Scientist: The target is dihydrofolate reductase from a gammaproteobacterium, and the binder is a 63-residue minibinder.

Target sequence: MEIILIAAVDKNLAIGKNGQIPWKIKEDLKFFKEKTEGTSIIMGRSTFDSIGRPLPNRKNIVMTRSPRNRKGVIEVGSREEALKEASQFSKDINVIGGEYIYKEFLPLASKLLITEIDLIVESADAHFPIWDESSWVEKSRIRSSENSIEFSFVEYVKL

Starting binder: QKADAATRAALSYRARFLYTMFVDDEDPDSELIRRARRAFERVERTGSRADFEEFFSLIEQMQ

Backbone model:
């Protein structure tokens, strides 16, 4: 079992503003699909609500303390329940957000797939957690750009 | 109903996300897929909530 956090962030680790993603980078969306397809994905309720449908070809697990019997997803009340459900489907487990969910799973993660976007979002209100750089090593960095926005796909692995 | 720039941007992001996850790489001979592509193209042109809701309704028909 490998626990992977996948996120796109600005220079200050911002992941959102007013419940929304503050950029649109088509190449990142294709990367996200490619890396998560065929795996279990773990997300919070607000992330699921912003998508609005279970993602196809993935086991959709929603962490919530207020289950609503959402069709096509597995609703769980704890991190331990989430991992139990996720491991039944795939070896790789992708944690896809939001901020609280990233914080819950970061201590257990062995890989971070971070798209580092060369932007600063003014007044962002959701952030990816700061990780201990002495415990993680940058394994790869692939630089790209789209519509004059520069970004990098970065893989960090836990030492 | 027309929306402000931030709302249009959010709808545009959501539409591209859903298109990528549900429509891109799917069978082009499927009528549902063809309708979804056309609806997506309208969202890209207009950014309107009405067009997004039409696109999303087609996404809801997909498994």
């Amino acid at each position: 079992m490998e626990i992977i956090l996948i996120a796109a962030v600005d220079k200050n680790l911002a992941i959102g503003k007013n419940g929304q993603i503050p950029w649109k980078i088509k190449e990142d969306l294709k990367f996200f699909k490619e890396k998560t397809e065929g795996t279990s994905i773990i997300m919070g309720r607000s992330t699921f609500d912003s998508i609005g449908r279970p993602l196809p070809n993935r086991k959709n697990i929603v962490m919530t303390r207020s289950p609503r019997n959402r069709k096509g997803v597995i609703e769980v009340g704890s991190r331990e329940e989430a991992l139990k459900e996720a491991s039944q489907f795939s070896k790789d487990i992708n944690v896809i957000g939001g901020e609280y969910i990233y914080k819950e799973f970061l201590p257990l993660a062995s890989k971070l797939l971070i798209t580092e976007i060369d932007l600063i979002v003014e007044s962002a209100d959701a952030h990816f957690p700061i990780w201990d750089e002495s415990s993680w090593v940058e394994k790869s960095r692939i630089r790209s750009s789209e519509n004059s926005i520069e970004f990098s796909f970065v893989e960090y692995v836990k030492l | 109903q027309k929306a402000d720039a931030a709302t249009r941007a959010a709808l545009s992001y959501r539409a591209r996300f859903l298109y990528t996850m549900f429509v891109d790489d799917e069978d082009p001979d499927s009528e549902l897929i063809r309708r979804a592509r056309r609806a997506f193209e309208r969202v890209e042109r207009t950014g309107s909530r009405a067009d997004f809701e039409e696109f999303f309704s087609l996404i809801e028909q997909m498994q």

What is the site like?

Colleague: Target L29, F32, I51 and L55 form a hydrophobic patch, bordered by K24, K26, K30, K33, R53 and R58. The binder lays its first helix across it, with help from the following loop and the other two helices. All structures here are model-generated, and the outcomes are computed from them rather than measured.

Scientist: Each step mutates the baseline, the best binder so far. What happens with Y13Q and M21Q in the first helix, plus Q63D at the tail?

Colleague: They come out behind in the prediction. Binder Y13 rests against target I21, K24 and L29, whereas glutamine leaves the latter two and hydrogen-bonds to the I21 backbone. Binder Q21 keeps methionine's packing and adds hydrogen bonds to target R58 and the L29 backbone, while D63 only grazes the target. The new bonds may not repay the lost aromatic contact.

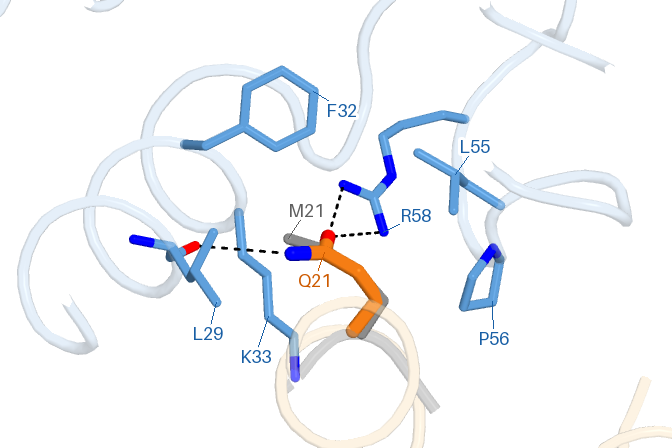
M21Q near target L29, F32, L55 and R58, with the old side chain gray, the new one orange and target residues blue. These views use one predicted model apiece and draw its polar contacts as dashes; the discussion ignores those that don't recur across predictions.

Scientist: What about F22T, with E60D and M62F in the third helix?

Colleague: The prediction puts that far behind. The binder's F22 ring covers target R53, L55 and P56, but small, polar threonine only brushes P56. Binder F62 loses methionine's backbone hydrogen bond to target R53. Those losses seem to outweigh D60's new salt bridge to that arginine.

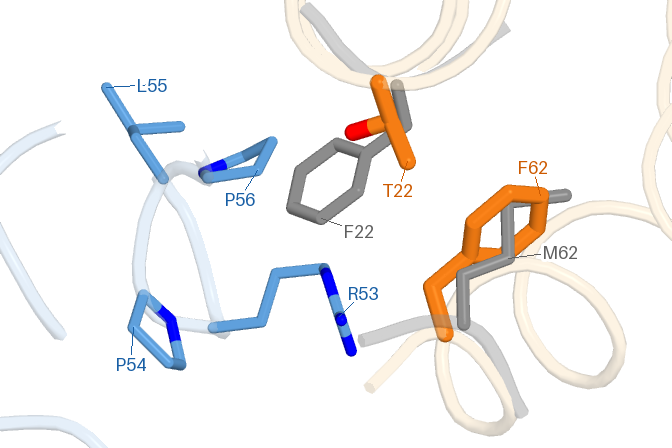
F22T and M62F beside target R53, P54, L55 and P56.

Scientist: And R14V, F17R and E60K?

Colleague: Far behind, with no reliable binding pose predicted. In the baseline, binder R14 hydrogen-bonds to the target's S50 backbone and F17 sits in the hydrophobic patch. Burying arginine there is probably costly, and binder K60 would put a positive charge near target R53.

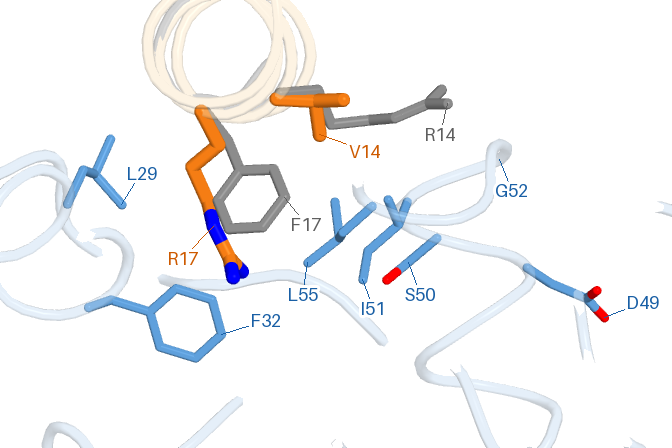
F17R and R14V overlaid on the baseline pose, near target L29, F32, S50, I51 and L55.

Scientist: How do Y13F, F22Y and the loop mutation D25S fare?

Colleague: They come out behind in the prediction. Binder F13 keeps tyrosine's contacts. Y22 trades packing on target L55 for a hydrogen bond to the P54 backbone, and S25 reduces a salt bridge with target K33 to a hydrogen bond. Either exchange could be the cost.

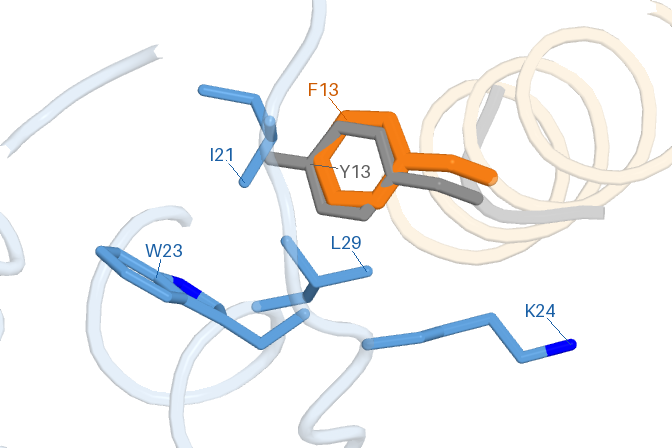
Y13F among target I21, W23, K24 and L29.

Scientist: What of Y13P, R16Y and T20W, all in the first helix?

Colleague: That step lands far behind in the prediction. Binder P13 retains only target K24, and proline tends to disrupt helices. Y16 keeps arginine's packing without its repulsion from target K26, but bulky W20 loses threonine's contacts with target K30 and K33. Any benefit at position 16 could be masked.

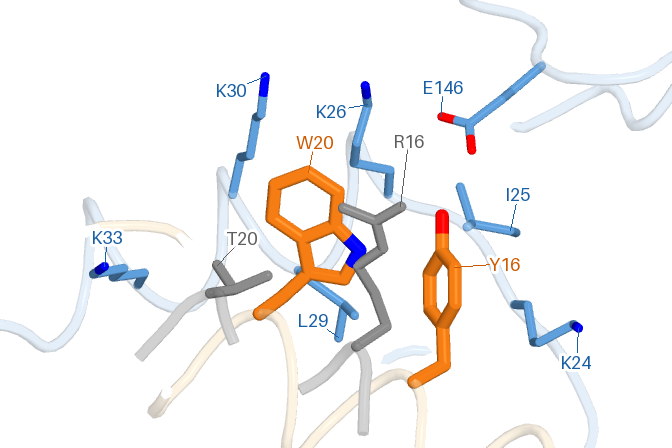
R16Y and T20W near target K24, K26, L29, K30 and K33.

Scientist: Suppose Y13F and F22Y come with M21K?

Colleague: The variant falls far behind, and the prediction yields no dependable pose. Both aromatic swaps kept a pose alongside D25S, so suspicion falls on lysine. It would bring positive charge close to target K33 and R58, where binder M21 offers a neutral chain.

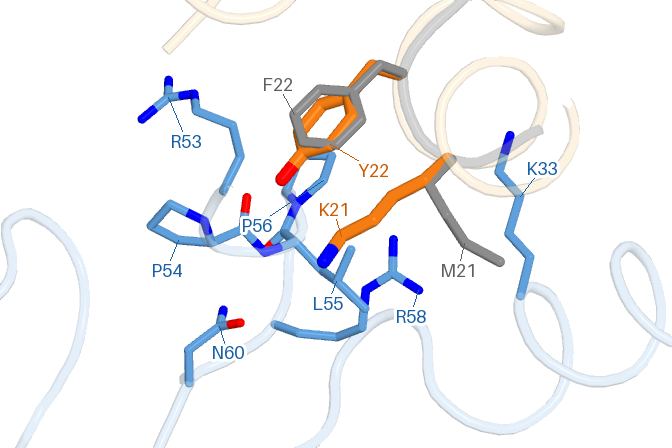
M21K and F22Y overlaid on the baseline pose, near target K33, L55, P56 and R58.

Scientist: And T20V with M21Q?

Colleague: Behind the baseline in the prediction. Binder V20, similar in shape to threonine, keeps its contacts and adds target K26. Q21 hydrogen-bonds to target R58 but leaves F32, which may matter. Binder R16 also sits near another like charge, target K24.

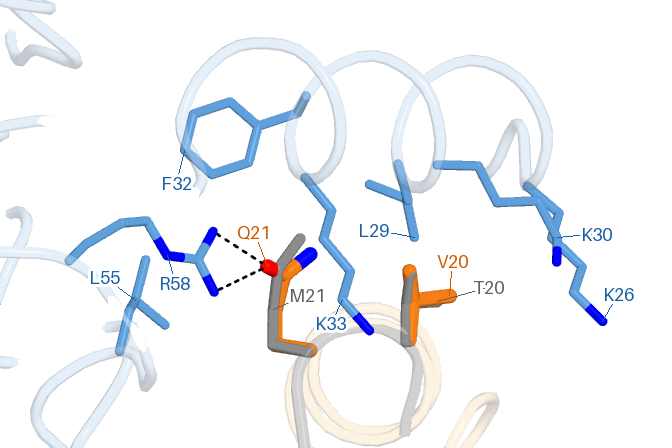
M21Q and T20V near target K26, L29, F32, K33 and R58.

Scientist: What do F17Y and L18P do?

Colleague: They come out far behind, without a trustworthy predicted pose. Tyrosine would push a hydroxyl into the greasy patch that binder F17 fills. Binder L18 hardly reaches target I51, but proline there could kink the main binding helix. Either might be enough.

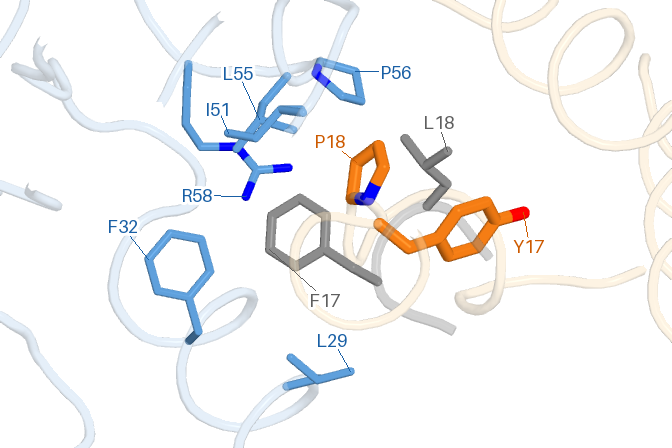
F17Y and L18P overlaid on the baseline pose, near target L29, F32, I51 and L55.

Scientist: How about Y13A, D25L and, in the second helix, E44D?

Colleague: This also ends far behind, with no convincing pose predicted. Alanine removes the ring lying on target I21, K24 and L29. Leucine cannot keep binder D25's salt bridge to target K33, and the shorter D44 may fall short of target K24. The losses plausibly add up.

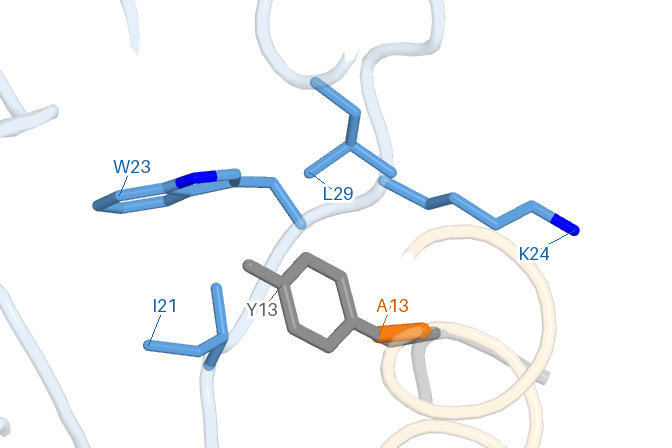
Y13A overlaid on the baseline pose, beside target I21, W23, K24 and L29.

Scientist: Where do S12Q, Y13V and F22L land?

Colleague: Behind, according to the prediction. Binder Q12 loses serine's hydrogen bond to target K24, V13 keeps only K24 of tyrosine's partners, and L22 no longer reaches target L55. The interface apparently thins at both ends without compensation.

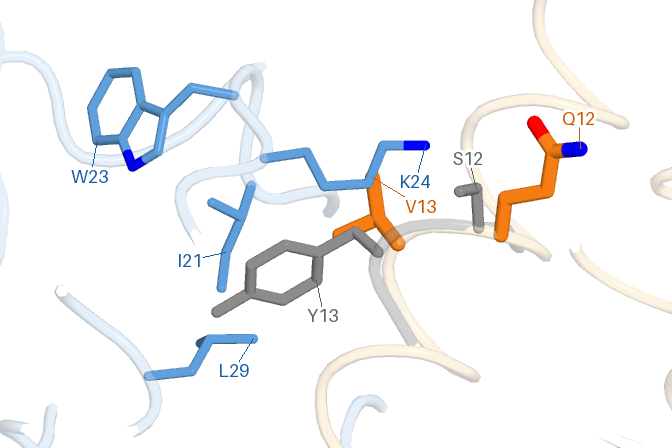
Y13V and S12Q near target I21, W23, K24 and L29.

Scientist: And T20V paired with F22V?

Colleague: The pair comes out behind in the prediction. Binder V20 preserves threonine's contacts, while V22 gives up target L55. Binder L18 and I59 now lean on target R53, but D24's hydrogen bond to target K33 and E44's salt bridge to target K24 vanish, perhaps explaining the deficit.

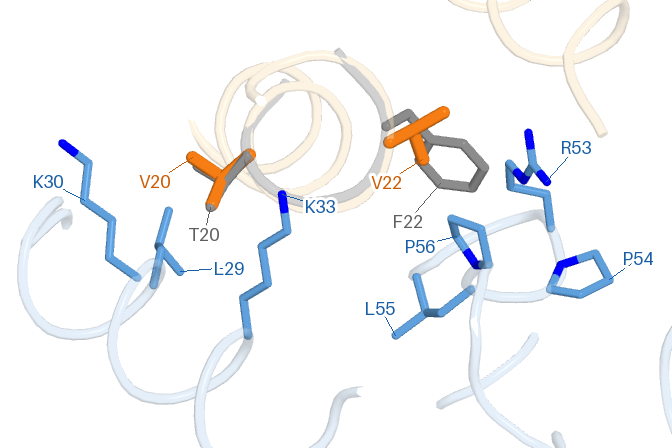
T20V and F22V near target L29, K33, R53, L55 and P56.

Scientist: What follows from S12F and E60Y?

Colleague: The prediction places them far behind. Binder Y60 lies against target R53, which glutamate only skimmed. However, F12 cannot make serine's hydrogen bond to target K24, and binder Y13 and E44 lose that lysine too. A large residue at 12 may unsettle that whole corner.

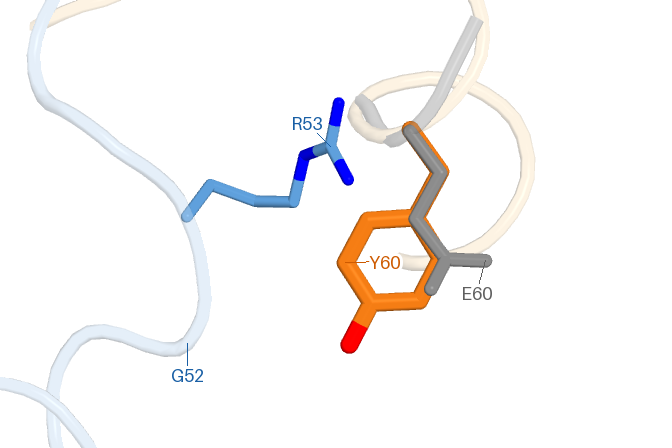
E60Y beside target G52 and R53.

Scientist: And S12L with F22V?

Colleague: Far behind in the prediction. Binder V22 again misses target L55, L12 forfeits the hydrogen bond to target K24, and Y13 slips off that lysine. F22V cost less alongside T20V, which suggests that replacing the small, polar serine is an added burden.

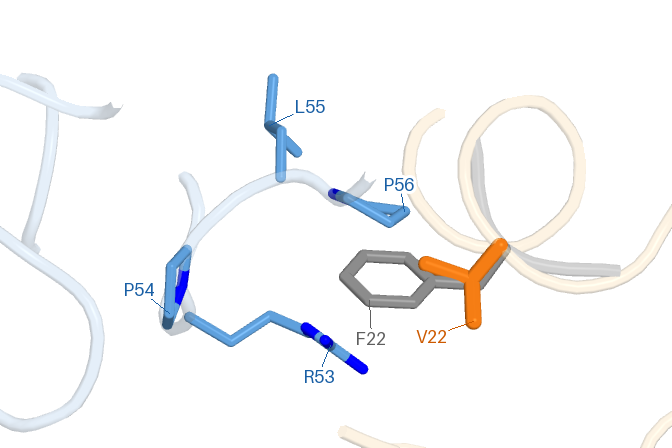
F22V against target R53, P54, L55 and P56.

Scientist: What happens with Y13Q, R16F and T20V?

Colleague: They come out ahead in the prediction, and all three enter the baseline. Binder F16 lies along target K24, I25, K26 and L29, without arginine's repulsion from K26. Q13 now touches just target P22, and V20 just L29, while binder D24 and D25 gain salt bridges to target K26 and K30, respectively.

Scientist: Which mutation is responsible?

Colleague: None is isolated. Y13Q and T20V both appeared in steps that fell behind, making R16F the likeliest contributor. A neutral ring can pack on the lysines' hydrocarbon stems, although R16Y did not rescue its own combination.

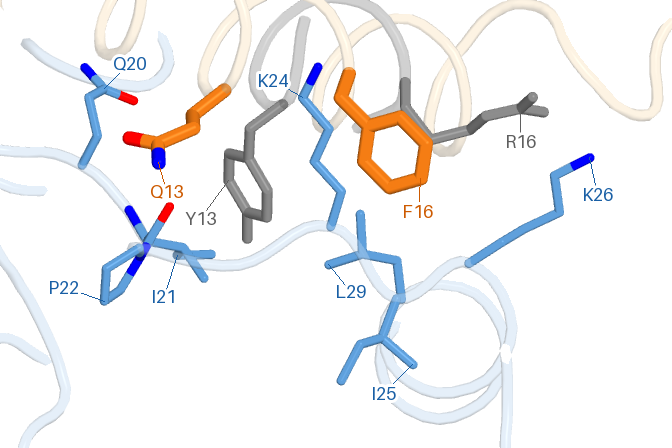
R16F and Y13Q near target P22, K24, I25, K26 and L29.

Scientist: On that baseline, what about M21Q and E60D?

Colleague: The pair moves ahead in the prediction and is carried forward. Binder Q21 keeps methionine's packing on target F32 and L55 and adds hydrogen bonds to R58 and the L29 backbone. D60 forms a salt bridge with target R53, which E60 scarcely touched. Binder Q13 and R14 gain hydrogen bonds to the target backbone, while F22 keeps only target P56. Both mutations made similar bonds in earlier steps that fell behind, so their value seems to depend on the accompanying residues.

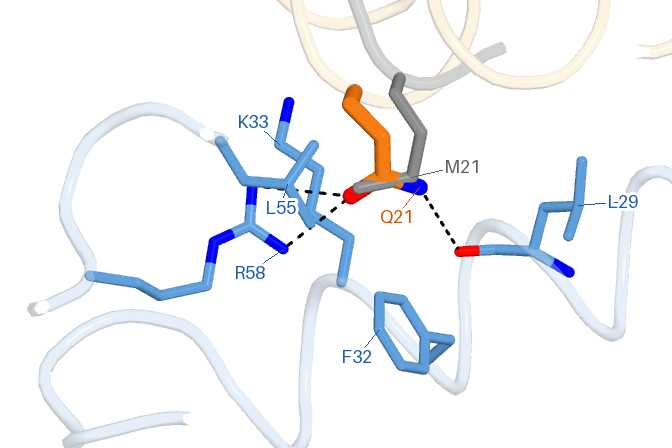
M21Q among target L29, F32, K33, L55 and R58.

Scientist: What do A3Y, A5P and F22I bring?

Colleague: They come out about level in the prediction, so the baseline stays. Binder positions 3 and 5, near the start of the first helix, have no lasting target contact before or after. I22 touches target P56 just as F22 does. With so little left for the ring to do, isoleucine apparently suffices.

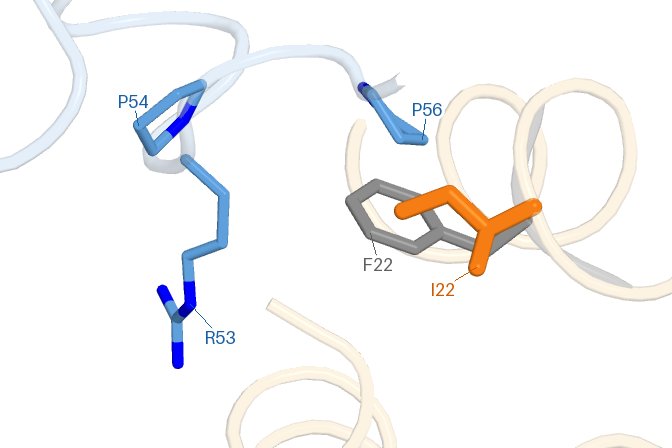
F22I near target R53, P54 and P56.

Scientist: And R14V with F56Y in the third helix?

Colleague: That comes out far behind in the prediction. Binder R14 hydrogen-bonds to the backbone of target D49 and S50 and packs on I51, whereas valine merely grazes S50 and I51. Y56 keeps its contact with target R53 and adds a hydrogen bond to the G52 backbone, but binder E26 loses its salt bridge to target K33. Losing arginine's reach is the likelier cause, despite its like charge near target R53.

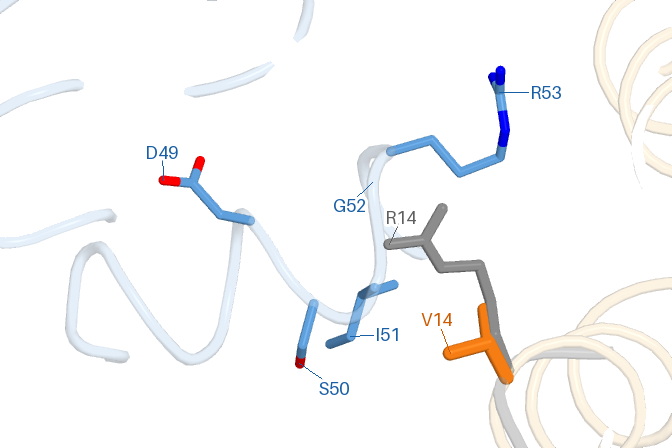
R14V beside target D49, S50, I51, G52 and R53.

Scientist: Which design is best overall?

Colleague: The one carrying Y13Q, R16F, T20V, M21Q and E60D. It comes out ahead of the start in the prediction, with a confidently modelled interface.

Its sequence: QKADAATRAALSQRAFFLYVQFVDDEDPDSELIRRARRAFERVERTGSRADFEEFFSLIDQMQ

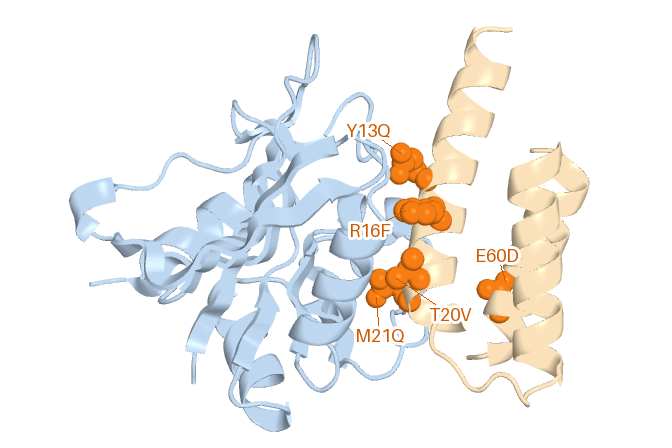
The final complex, with the target pale blue, the binder pale orange and side chains that differ from the start as orange spheres.

Scientist: So what does this target want from a binder?

Colleague: The predictions favor a hydrophobic center on the binder's first helix: F17 in the patch of target L29, F32, I51 and L55, with F16 and V20 beside it. Around that, they favor hydrogen bonds from small S12 to target K24, from Q13 and long R14 to the target backbone, and from Q21 to target R58. Both glutamines come out ahead only in combinations that include F16 and V20. Binder position 22 suits a hydrophobic side chain against target P56, and acidic D24, D25, E26 and D60 complement the target's lysines and R53.

Since the mutations came in groups, the cautions are inferences. The predictions argue against positive charge at binder positions 17, 21 and 60, bulk at 12, valine at 14, and proline in the middle of the binding helix.